A binder for this site on the Salmonella reactive intermediate/imine deaminase faces a chemically mixed, largely helical surface, where lysine, arginine and glutamate side chains lie among a few nonpolar ones. Covering such a surface displaces water from charged and oily groups alike. The binder here is a nanobody (VHH). All structures, and all judgments that a mutation strengthens, weakens or preserves binding, are computed rather than measured.

Target sequence: MNVIINSPDAPAAVGPYVQAVKANGFIFVSGCIPLEPETNTLCPGGIKEQTRRVMMNLQAVLNADGLKFSHIVKTTCFIRDMNEFPEFNEVYESFFNGQFPARSCIEVCRLPRDALVEIEAIVSQ

Starting nanobody: QVQLVESGGGLVQVGGSLRLSCVVSGSTFSGGPVGWYRQAPGKRREMVADIFGKSVAVYAGSVKGRFTISRDNAKKTSYLQMNNVKPEDTGVYYCRLGADDPYWGQGTQVTVSS

Modelled complex:
């Protein structure tokens, strides 16, 4: 049985998706892009600003079900420019307090709204 | 018990400078993000600056180039250097520690006068 998770503190879903789905003890979080939650507009700035915004949006989705970054078991990270990986990574790792999930990180040609980064997550209690 | 205590707020003239400090006690300081947020009268609390790791900092557009966040892990202290302040910088400034279950200070008032 699938449960829809929706947080008012994360960017509203504006298409044929939900913010996250809970099924069989896992939560599948849709790819977060760096939109400002209140305006649904792209966060200005480069990779460090946009990565921060993505992590904050992910946190808001987790908080809607009482979960934390330590409950994430897998992330998949999409970035526009692998040369920016060190700055991306510095911001990303700070949110996990040393307890890291499994991760894939790939370079992509383009993301929605011309975002520099998108992160999806699989969460387990 | 973790406590965050802000200091350094007060009255400052337009174009002036002020340095805010946040001293953390009772927990680990290094590792998680450290930030400064502000709330002006009638407005929502907004991010001013966050620092990740040792030196990776992000700023609100309205303060970029004027404010600098830094941290001193040995002193468990976060700093916000505010230069060339403007009337719109008036508000209560809060420090924040951590990502999951963040800790907040009680705030320090900054008032910018002409």
């Amino acid at each position: 049985m699938n449960v829809i998770i929706n947080s008012p503190d994360a960017p509203a879903a504006v298409g044929p998706y939900v913010q996250a789905v809970k099924a069989n003890g896992f939560i599948f979080v849709s790819g977060c892009i760096p939109l400002e939650p209140e305006t649904n507009t792209l966060c200005p700035g480069g990779i460090k600003e946009q990565t921060r915004r993505v992590m904050m949006n992910l946190q808001a989705v987790l908080n809607a079900d009482g979960l934390k970054f330590s409950h994430i078991v897998k992330t998949t990270c999409f970035i526009r420019d692998m040369n920016e990986f060190p700055e991306f990574n510095e911001v990303y790792e700070s949110f996990f307090n040393g307890q890291f999930p499994a991760r894939s990180c790939i370079e992509v040609c383009r993301l929605p709204r011309d975002a520099l980064v998108e992160i999806e997550a699989i969460v387990s209690q | 018990q973790v406590q965050l205590v802000e200091s350094g707020g007060g009255l400052v003239q337009v174009g002036g400078s002020l340095r805010l400090s946040c001293v953390v006690s009772g927990s680990t300081f290094s590792g998680g993000p450290v930030g400064w947020y502000r709330q002006a009268p009638g407005k929502r609390r907004e991010m001013v600056a966050d620092i990740f790791g040792k030196s990776v900092a992000v700023y609100a557009g309205s303060v970029k180039g004027r404010f600098t966040i830094s941290r001193d892990n040995a002193k468990k202290t976060s700093y916000l250097q505010m230069n060339n302040v403007k009337p719109e910088d008036t508000g209560v400034y809060y420090c924040r520690l951590g990502a999951d279950d963040p800790y907040w200070g009680q705030g320090t008032q900054v008032t910018v006068s002409s």

Numbering is sequential along each chain and follows no antibody scheme. In the starting model, the binder's CDR2 lies against target Lys48, Arg52 and the helix bearing Ser94, while CDR3 reaches target Gln59, Lys68, Phe69 and Phe95. Each candidate is made from and compared with the reference, the best design so far.

The first candidate combines p.Ala57Gln and p.Asp100Trp, and in short it is predicted to bind far worse. In the reference, the binder's Ala57 backbone hydrogen-bonds to target Lys48, while its Asp100 rests against target Lys68 and Phe69 and hydrogen-bonds to the Phe69 backbone. The candidate cannot be placed reliably on the target, so neither mutation can be singled out.

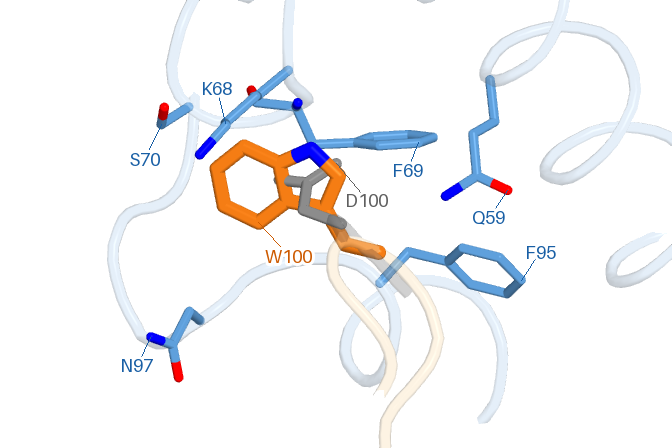
Binder mutation p.Asp100Trp near target Lys68 and Phe69, with the old side chain gray, the new one orange and target residues blue. Throughout, dashed lines are the polar contacts of just the one model drawn; a bond that most other predictions lack is treated as absent in the text.

The next mutation is p.Val56Arg, and the predicted effect is a much looser hold. Binder Val56 sits against target Lys48 and Glu90. A long, positive arginine may be hard to accommodate beside that lysine, although no dependable model of the complex emerges to show this.

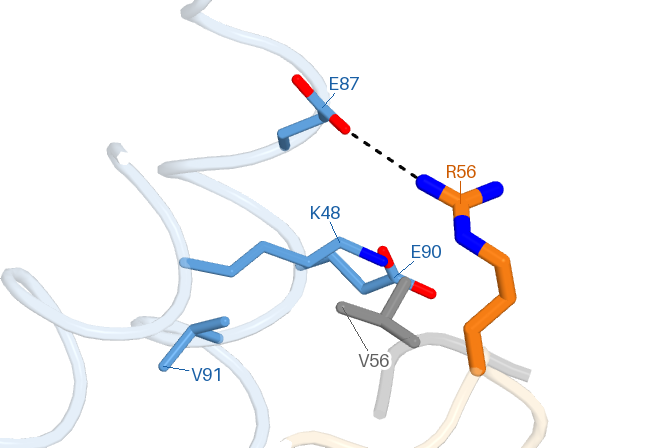
Binder mutation p.Val56Arg with target Lys48, Glu87, Glu90 and Val91.

The binder bearing p.Asp100Ile is expected to engage the target far less tightly than the reference does. Its placement is also uncertain. Isoleucine cannot reproduce the aspartate's hydrogen bond to the target Phe69 backbone or complement the charge of target Lys68, which suggests that this position needs a polar acceptor.

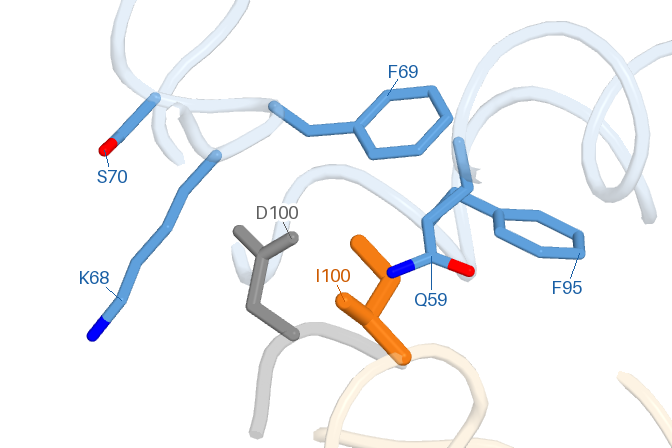
Binder mutation p.Asp100Ile beside target Lys68, Phe69 and Ser70.

For p.Phe52Met with p.Ala99Trp, the short answer is better predicted binding. Binder Met52 keeps the phenylalanine's contacts with target Arg52, Val91, Ser94 and Phe95. Binder Trp99 retains the alanine's backbone hydrogen bond to target Gln59 and its contact with Phe95, and extends to target Met56 and Phe69, plausibly burying more nonpolar surface. The binder's Ser55 backbone also gains a hydrogen bond to target Glu90. This candidate becomes the reference.

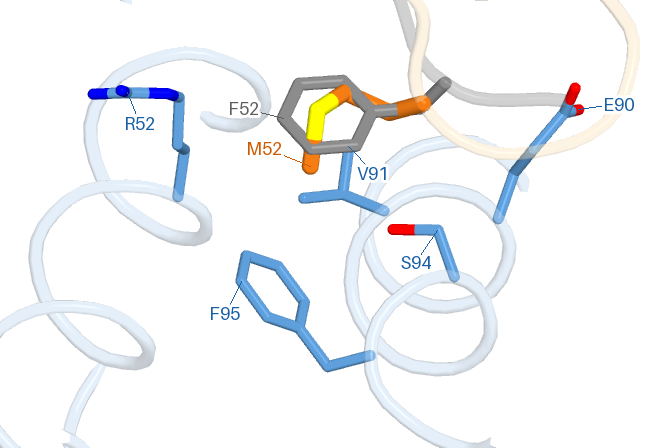
Binder mutation p.Phe52Met among target Arg52, Val91, Ser94 and Phe95.

The reversion p.Trp99Ala loosens the modelled hold greatly. Alanine still reaches target Gln59 and Phe95 but gives up Met56 and Phe69. Packing also lapses between binder Met52 and target Ser94, and between binder Asp101 and target Lys68. This single mutation isolates the tryptophan as a major contributor, and Trp99 stays.

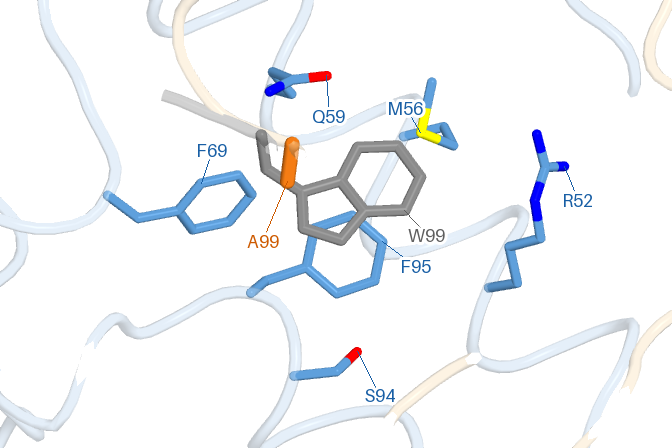
Binder mutation p.Trp99Ala facing target Met56, Gln59, Phe69 and Phe95.

With p.Pro33Ile and p.Met52Phe, the binder is predicted to engage the target more tightly than the reference does. Binder Pro33 only grazes target Ser94, whereas Ile33 settles against both Ser94 and Phe95. The restored Phe52 has the same partners as the methionine. New hydrogen bonds join the binder's Gly53 backbone to target Ser94 and its Trp99 to target Gln59, and binder Val56 reaches target Glu87. Better coverage of the helix may explain the gain, but the two mutations are not separated. Both are carried forward.

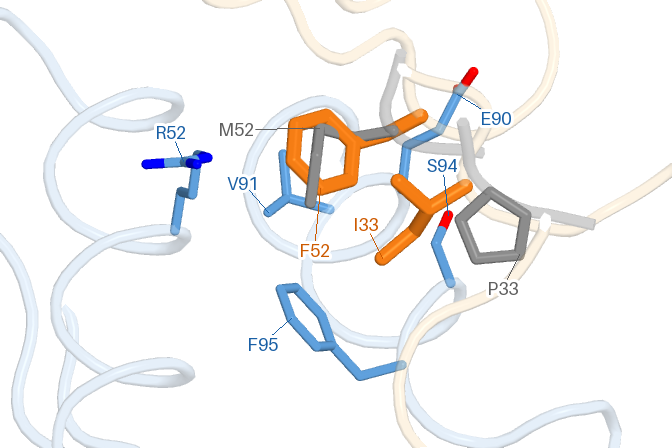
Binder mutations p.Met52Phe and p.Pro33Ile with target Arg52, Val91, Ser94 and Phe95.

In summary, p.Phe52Glu with p.Ala57Tyr is expected to give much worse binding. No trustworthy bound arrangement is obtained. Glutamate would put a charge where the binder's ring meets nonpolar target Val91 and Phe95, and tyrosine would add bulk where the binder's backbone bonds to target Lys48. Either could be responsible.

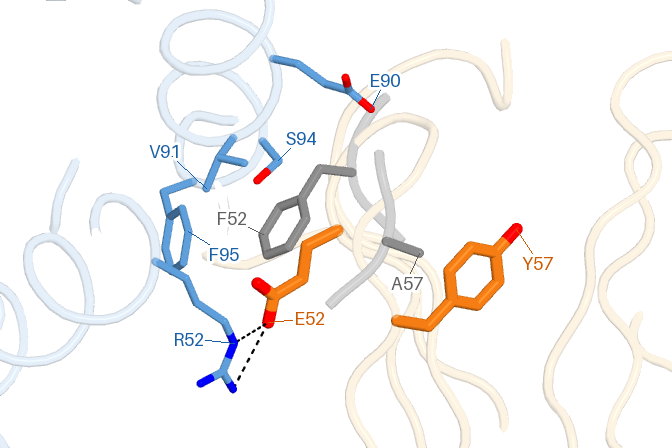
Binder mutations p.Phe52Glu and p.Ala57Tyr with target Arg52, Glu90, Val91 and Phe95.

The mutations p.Gly32Asn and p.Asp100Arg together give a far looser computed hold. Binder position 32 stays marginal, brushing target Asn97 instead of Ser94. Binder Arg100 contacts target Gln59 and hydrogen-bonds to Asn63, but it loses the bond to the target Phe69 backbone and brings positive charge close to target Lys68. Binder Trp99 also loses packing and a hydrogen bond with target Gln59. Removal of the aspartate is the likelier cause, given the earlier isoleucine result.

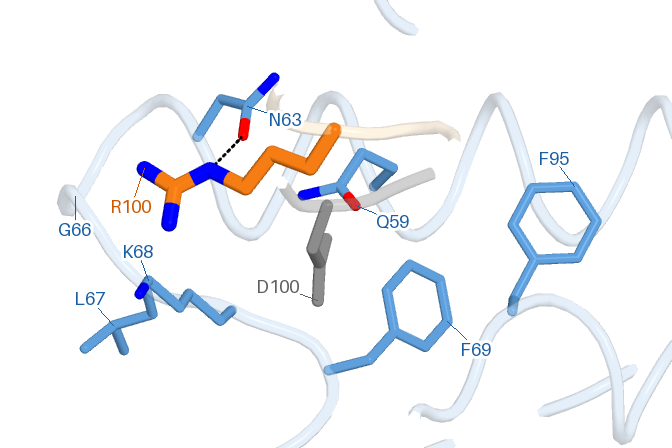
Binder mutation p.Asp100Arg near target Gln59, Asn63, Lys68 and Phe69.

The binder carrying p.Gly32Leu is modelled as engaging the target more tightly than the reference does. Where glycine only skims target Ser94, leucine lies against target Asn97. In CDR2, binder Phe52 and Lys54 gain contact with target Glu90 and the Val56 backbone hydrogen-bonds to it, while binder Val58 leaves target Arg52. The benefit could come from the direct contact or from this wider adjustment. Leu32 joins the reference.

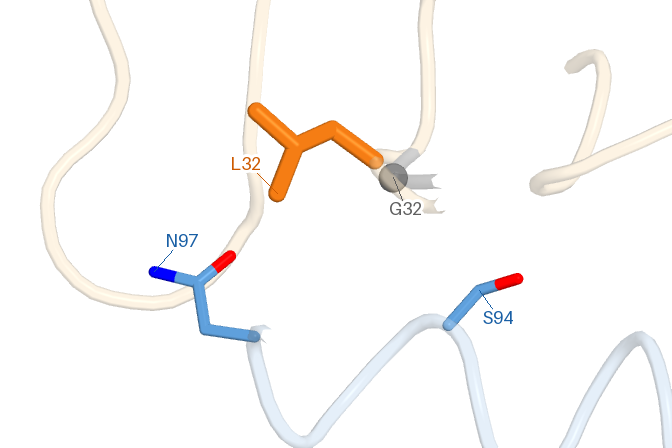
Binder mutation p.Gly32Leu beside target Ser94 and Asn97.

In brief, the candidate with p.Val56Tyr and p.Val58Gly is predicted to bind far worse. Binder Tyr56 abandons target Glu87 and Glu90 and lies against Lys48, Glu49 and Arg52, roughly the patch that binder Val58 covers in the reference. Gly58 makes no lasting contact. The salt bridge from binder Asp50 to target Arg52 disappears, and binder Phe52 loses target Glu90 and Val91, suggesting that CDR2 is unseated.

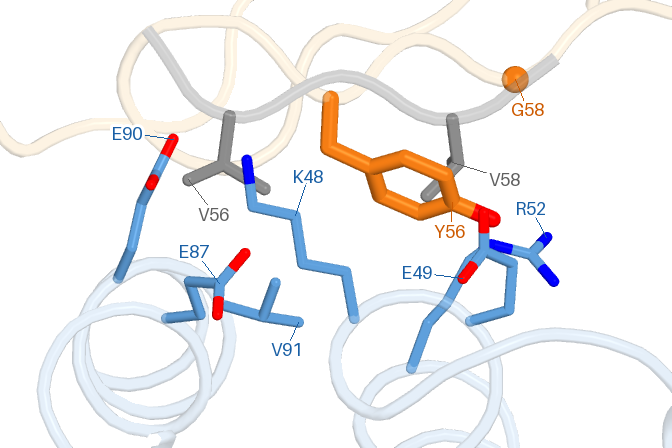
Binder mutations p.Val56Tyr and p.Val58Gly with target Lys48, Glu49, Arg52 and Glu90.

The next candidate pairs p.Gly31Asn with p.Ile33Pro, and its predicted hold is much looser. Binder Asn31 finds no stable partner, where glycine lightly touches target Ser94. Pro33 keeps target Ser94 but loses Phe95, and binder Trp99 no longer packs against target Gln59. This is consistent with a useful role for Ile33, although the loss of Gly31 may also matter.

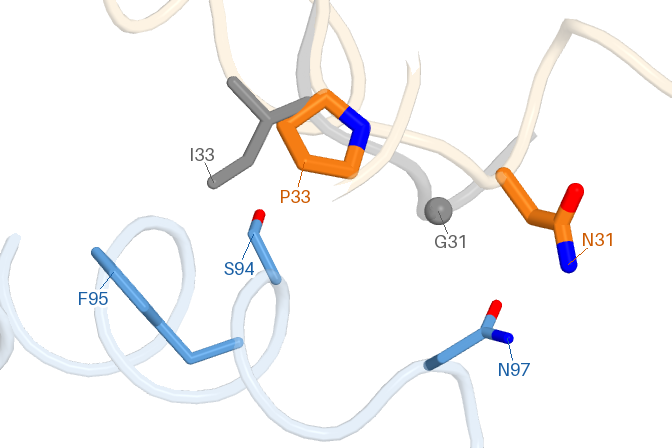
Binder mutations p.Ile33Pro and p.Gly31Asn near target Ser94, Phe95 and Asn97.

A binder with p.Asp50Tyr is expected to grip the target far less tightly than the reference does. The aspartate's salt bridge to target Arg52 is lost, and tyrosine offers no persistent contact in exchange. Nearby binder Phe52 also loses its packing against target Glu90, Val91 and Ser94, so the charge pair may help to position the loop.

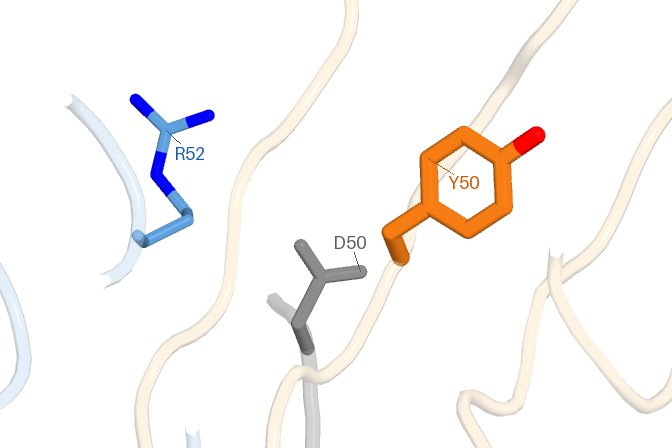
Binder mutation p.Asp50Tyr with target Arg52.

For p.Phe52Ser with p.Val56Thr, the predicted result is much weaker binding. Binder Ser52 scarcely reaches target Glu90 and Ser94, and the ring's contacts with Arg52, Val91 and Phe95 are gone. Binder Thr56 keeps target Lys48 and Glu90, hydrogen-bonding to the latter, but loses Glu87. Binder Ile33 also parts from target Phe95. New polar contacts, including a salt bridge from binder Lys54 to target Glu93, apparently cannot replace the lost nonpolar packing.

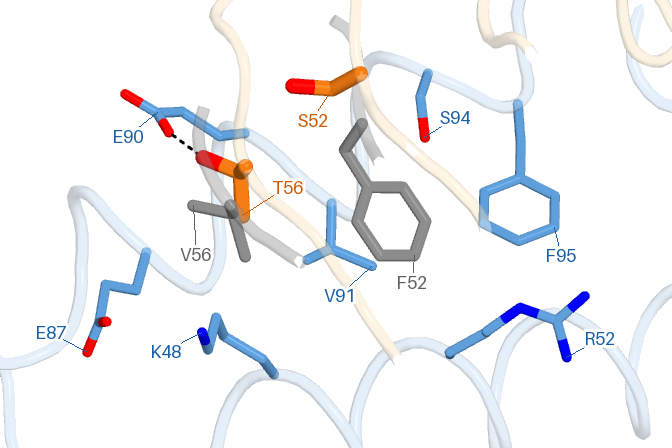
Binder mutations p.Val56Thr and p.Phe52Ser among target Lys48, Glu90, Val91 and Phe95.

The mutation p.Leu32Gln leaves the computed hold about the same. Glutamine makes only glancing contact with target Asn97, so the leucine's packing there seems dispensable and does not by itself explain the earlier gain over glycine. The reference keeps Leu32.

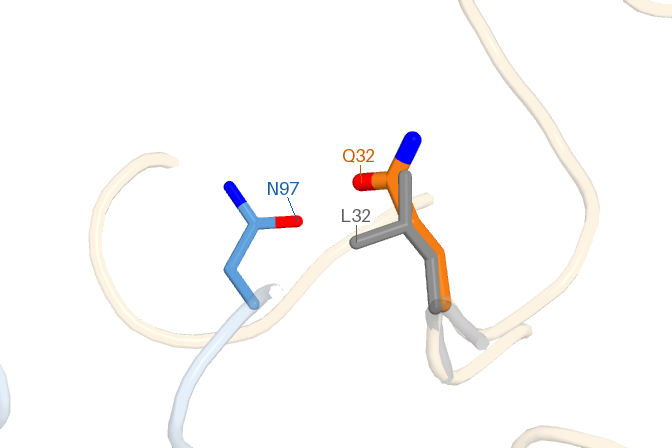
Binder mutation p.Leu32Gln beside target Asn97.

The binder bearing p.Gly31Leu is predicted to engage the target much less tightly than the reference does. Glycine hardly meets target Ser94, and leucine only brushes Ser94 and Asn97. However, binder Leu32 loses its packing against target Asn97, as do binder Phe52 and Lys54 against target Glu90. Glycine may permit a CDR1 backbone shape that larger residues disfavor, which would also fit the Asn31 candidate.

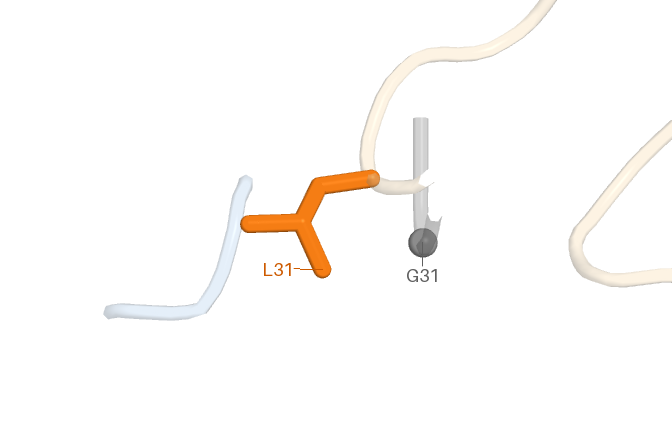
Binder mutation p.Gly31Leu, with no target residue close enough to be drawn.

Put briefly, the candidate with p.Val56Met and p.Trp99Arg is expected to bind far worse. The binder's new methionine trades target Glu87 and Glu90 for Glu49 and Arg52, as tyrosine does at this position. Again the binder's Asp50 salt bridge breaks and its Phe52 loses target Glu90 and Val91. Binder Arg99 preserves contacts with target Met56, Gln59 and Phe95, but misses Phe69 and places a charge on a largely nonpolar patch. Both mutations may contribute.

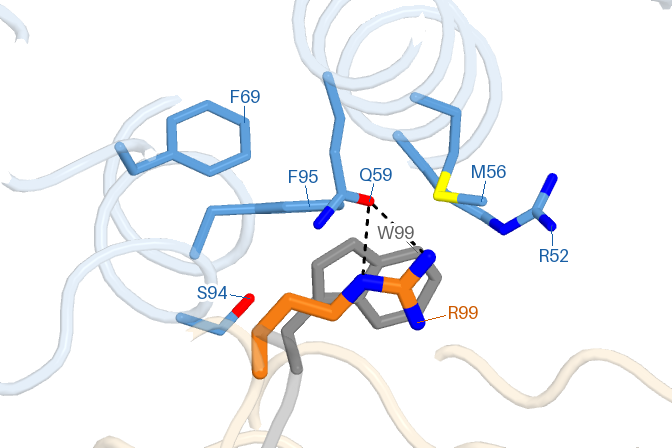
Binder mutation p.Trp99Arg facing target Met56, Gln59, Phe69 and Phe95.

The mutations p.Asp50Glu and p.Phe52Tyr together make the modelled hold looser. Binder Glu50 keeps the salt bridge and now also lies against target Arg52. Binder Tyr52 loses that arginine while retaining target Glu90, Val91, Ser94 and Phe95. The longer acid or the added hydroxyl may disturb the fit around the arginine, and neither mutation is kept.

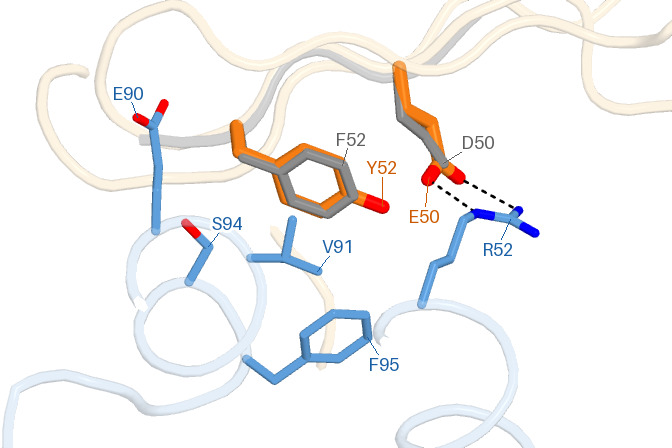
Binder mutations p.Phe52Tyr and p.Asp50Glu with target Arg52, Val91, Ser94 and Phe95.

The best design overall carries p.Gly32Leu, p.Pro33Ile and p.Ala99Trp. It is predicted to bind far better than the starting nanobody, and its interface is modelled with confidence.

Final sequence: QVQLVESGGGLVQVGGSLRLSCVVSGSTFSGLIVGWYRQAPGKRREMVADIFGKSVAVYAGSVKGRFTISRDNAKKTSYLQMNNVKPEDTGVYYCRLGWDDPYWGQGTQVTVSS

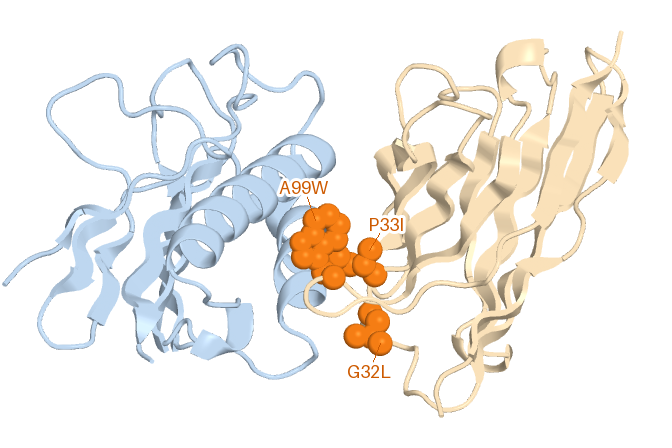
The whole final complex, with the target pale blue, the binder pale orange and the side chains that differ from the start as orange spheres.

The predictions favor a binder that covers this target's nonpolar patches with large hydrophobic side chains and meets the neighboring positive charges with acids. Binder Trp99, the best-supported gain, spans target Met56, Phe69 and Phe95 and hydrogen-bonds to Gln59. Binder Phe52 covers target Arg52, Val91 and Phe95, and binder Ile33 adds packing at target Ser94 and Phe95, although both positions are varied only alongside others. Aspartate is preferred at binder position 50, opposite target Arg52, and at position 100, beside target Lys68 and the Phe69 backbone. Salt bridges from binder Lys64 to target Glu49 and from binder Asp101 to target Lys68 are present but untested.

Around these anchors, the models favor a compact valine at binder position 56, glycine at 31, and either leucine or glutamine at 32, with the CDR2 backbone hydrogen-bonded to target Lys48, Glu90 and Ser94. They argue against removing the acid at binder position 50 or 100, putting small or charged residues at 52 or 99, and adding long or bulky side chains at 31 or 56.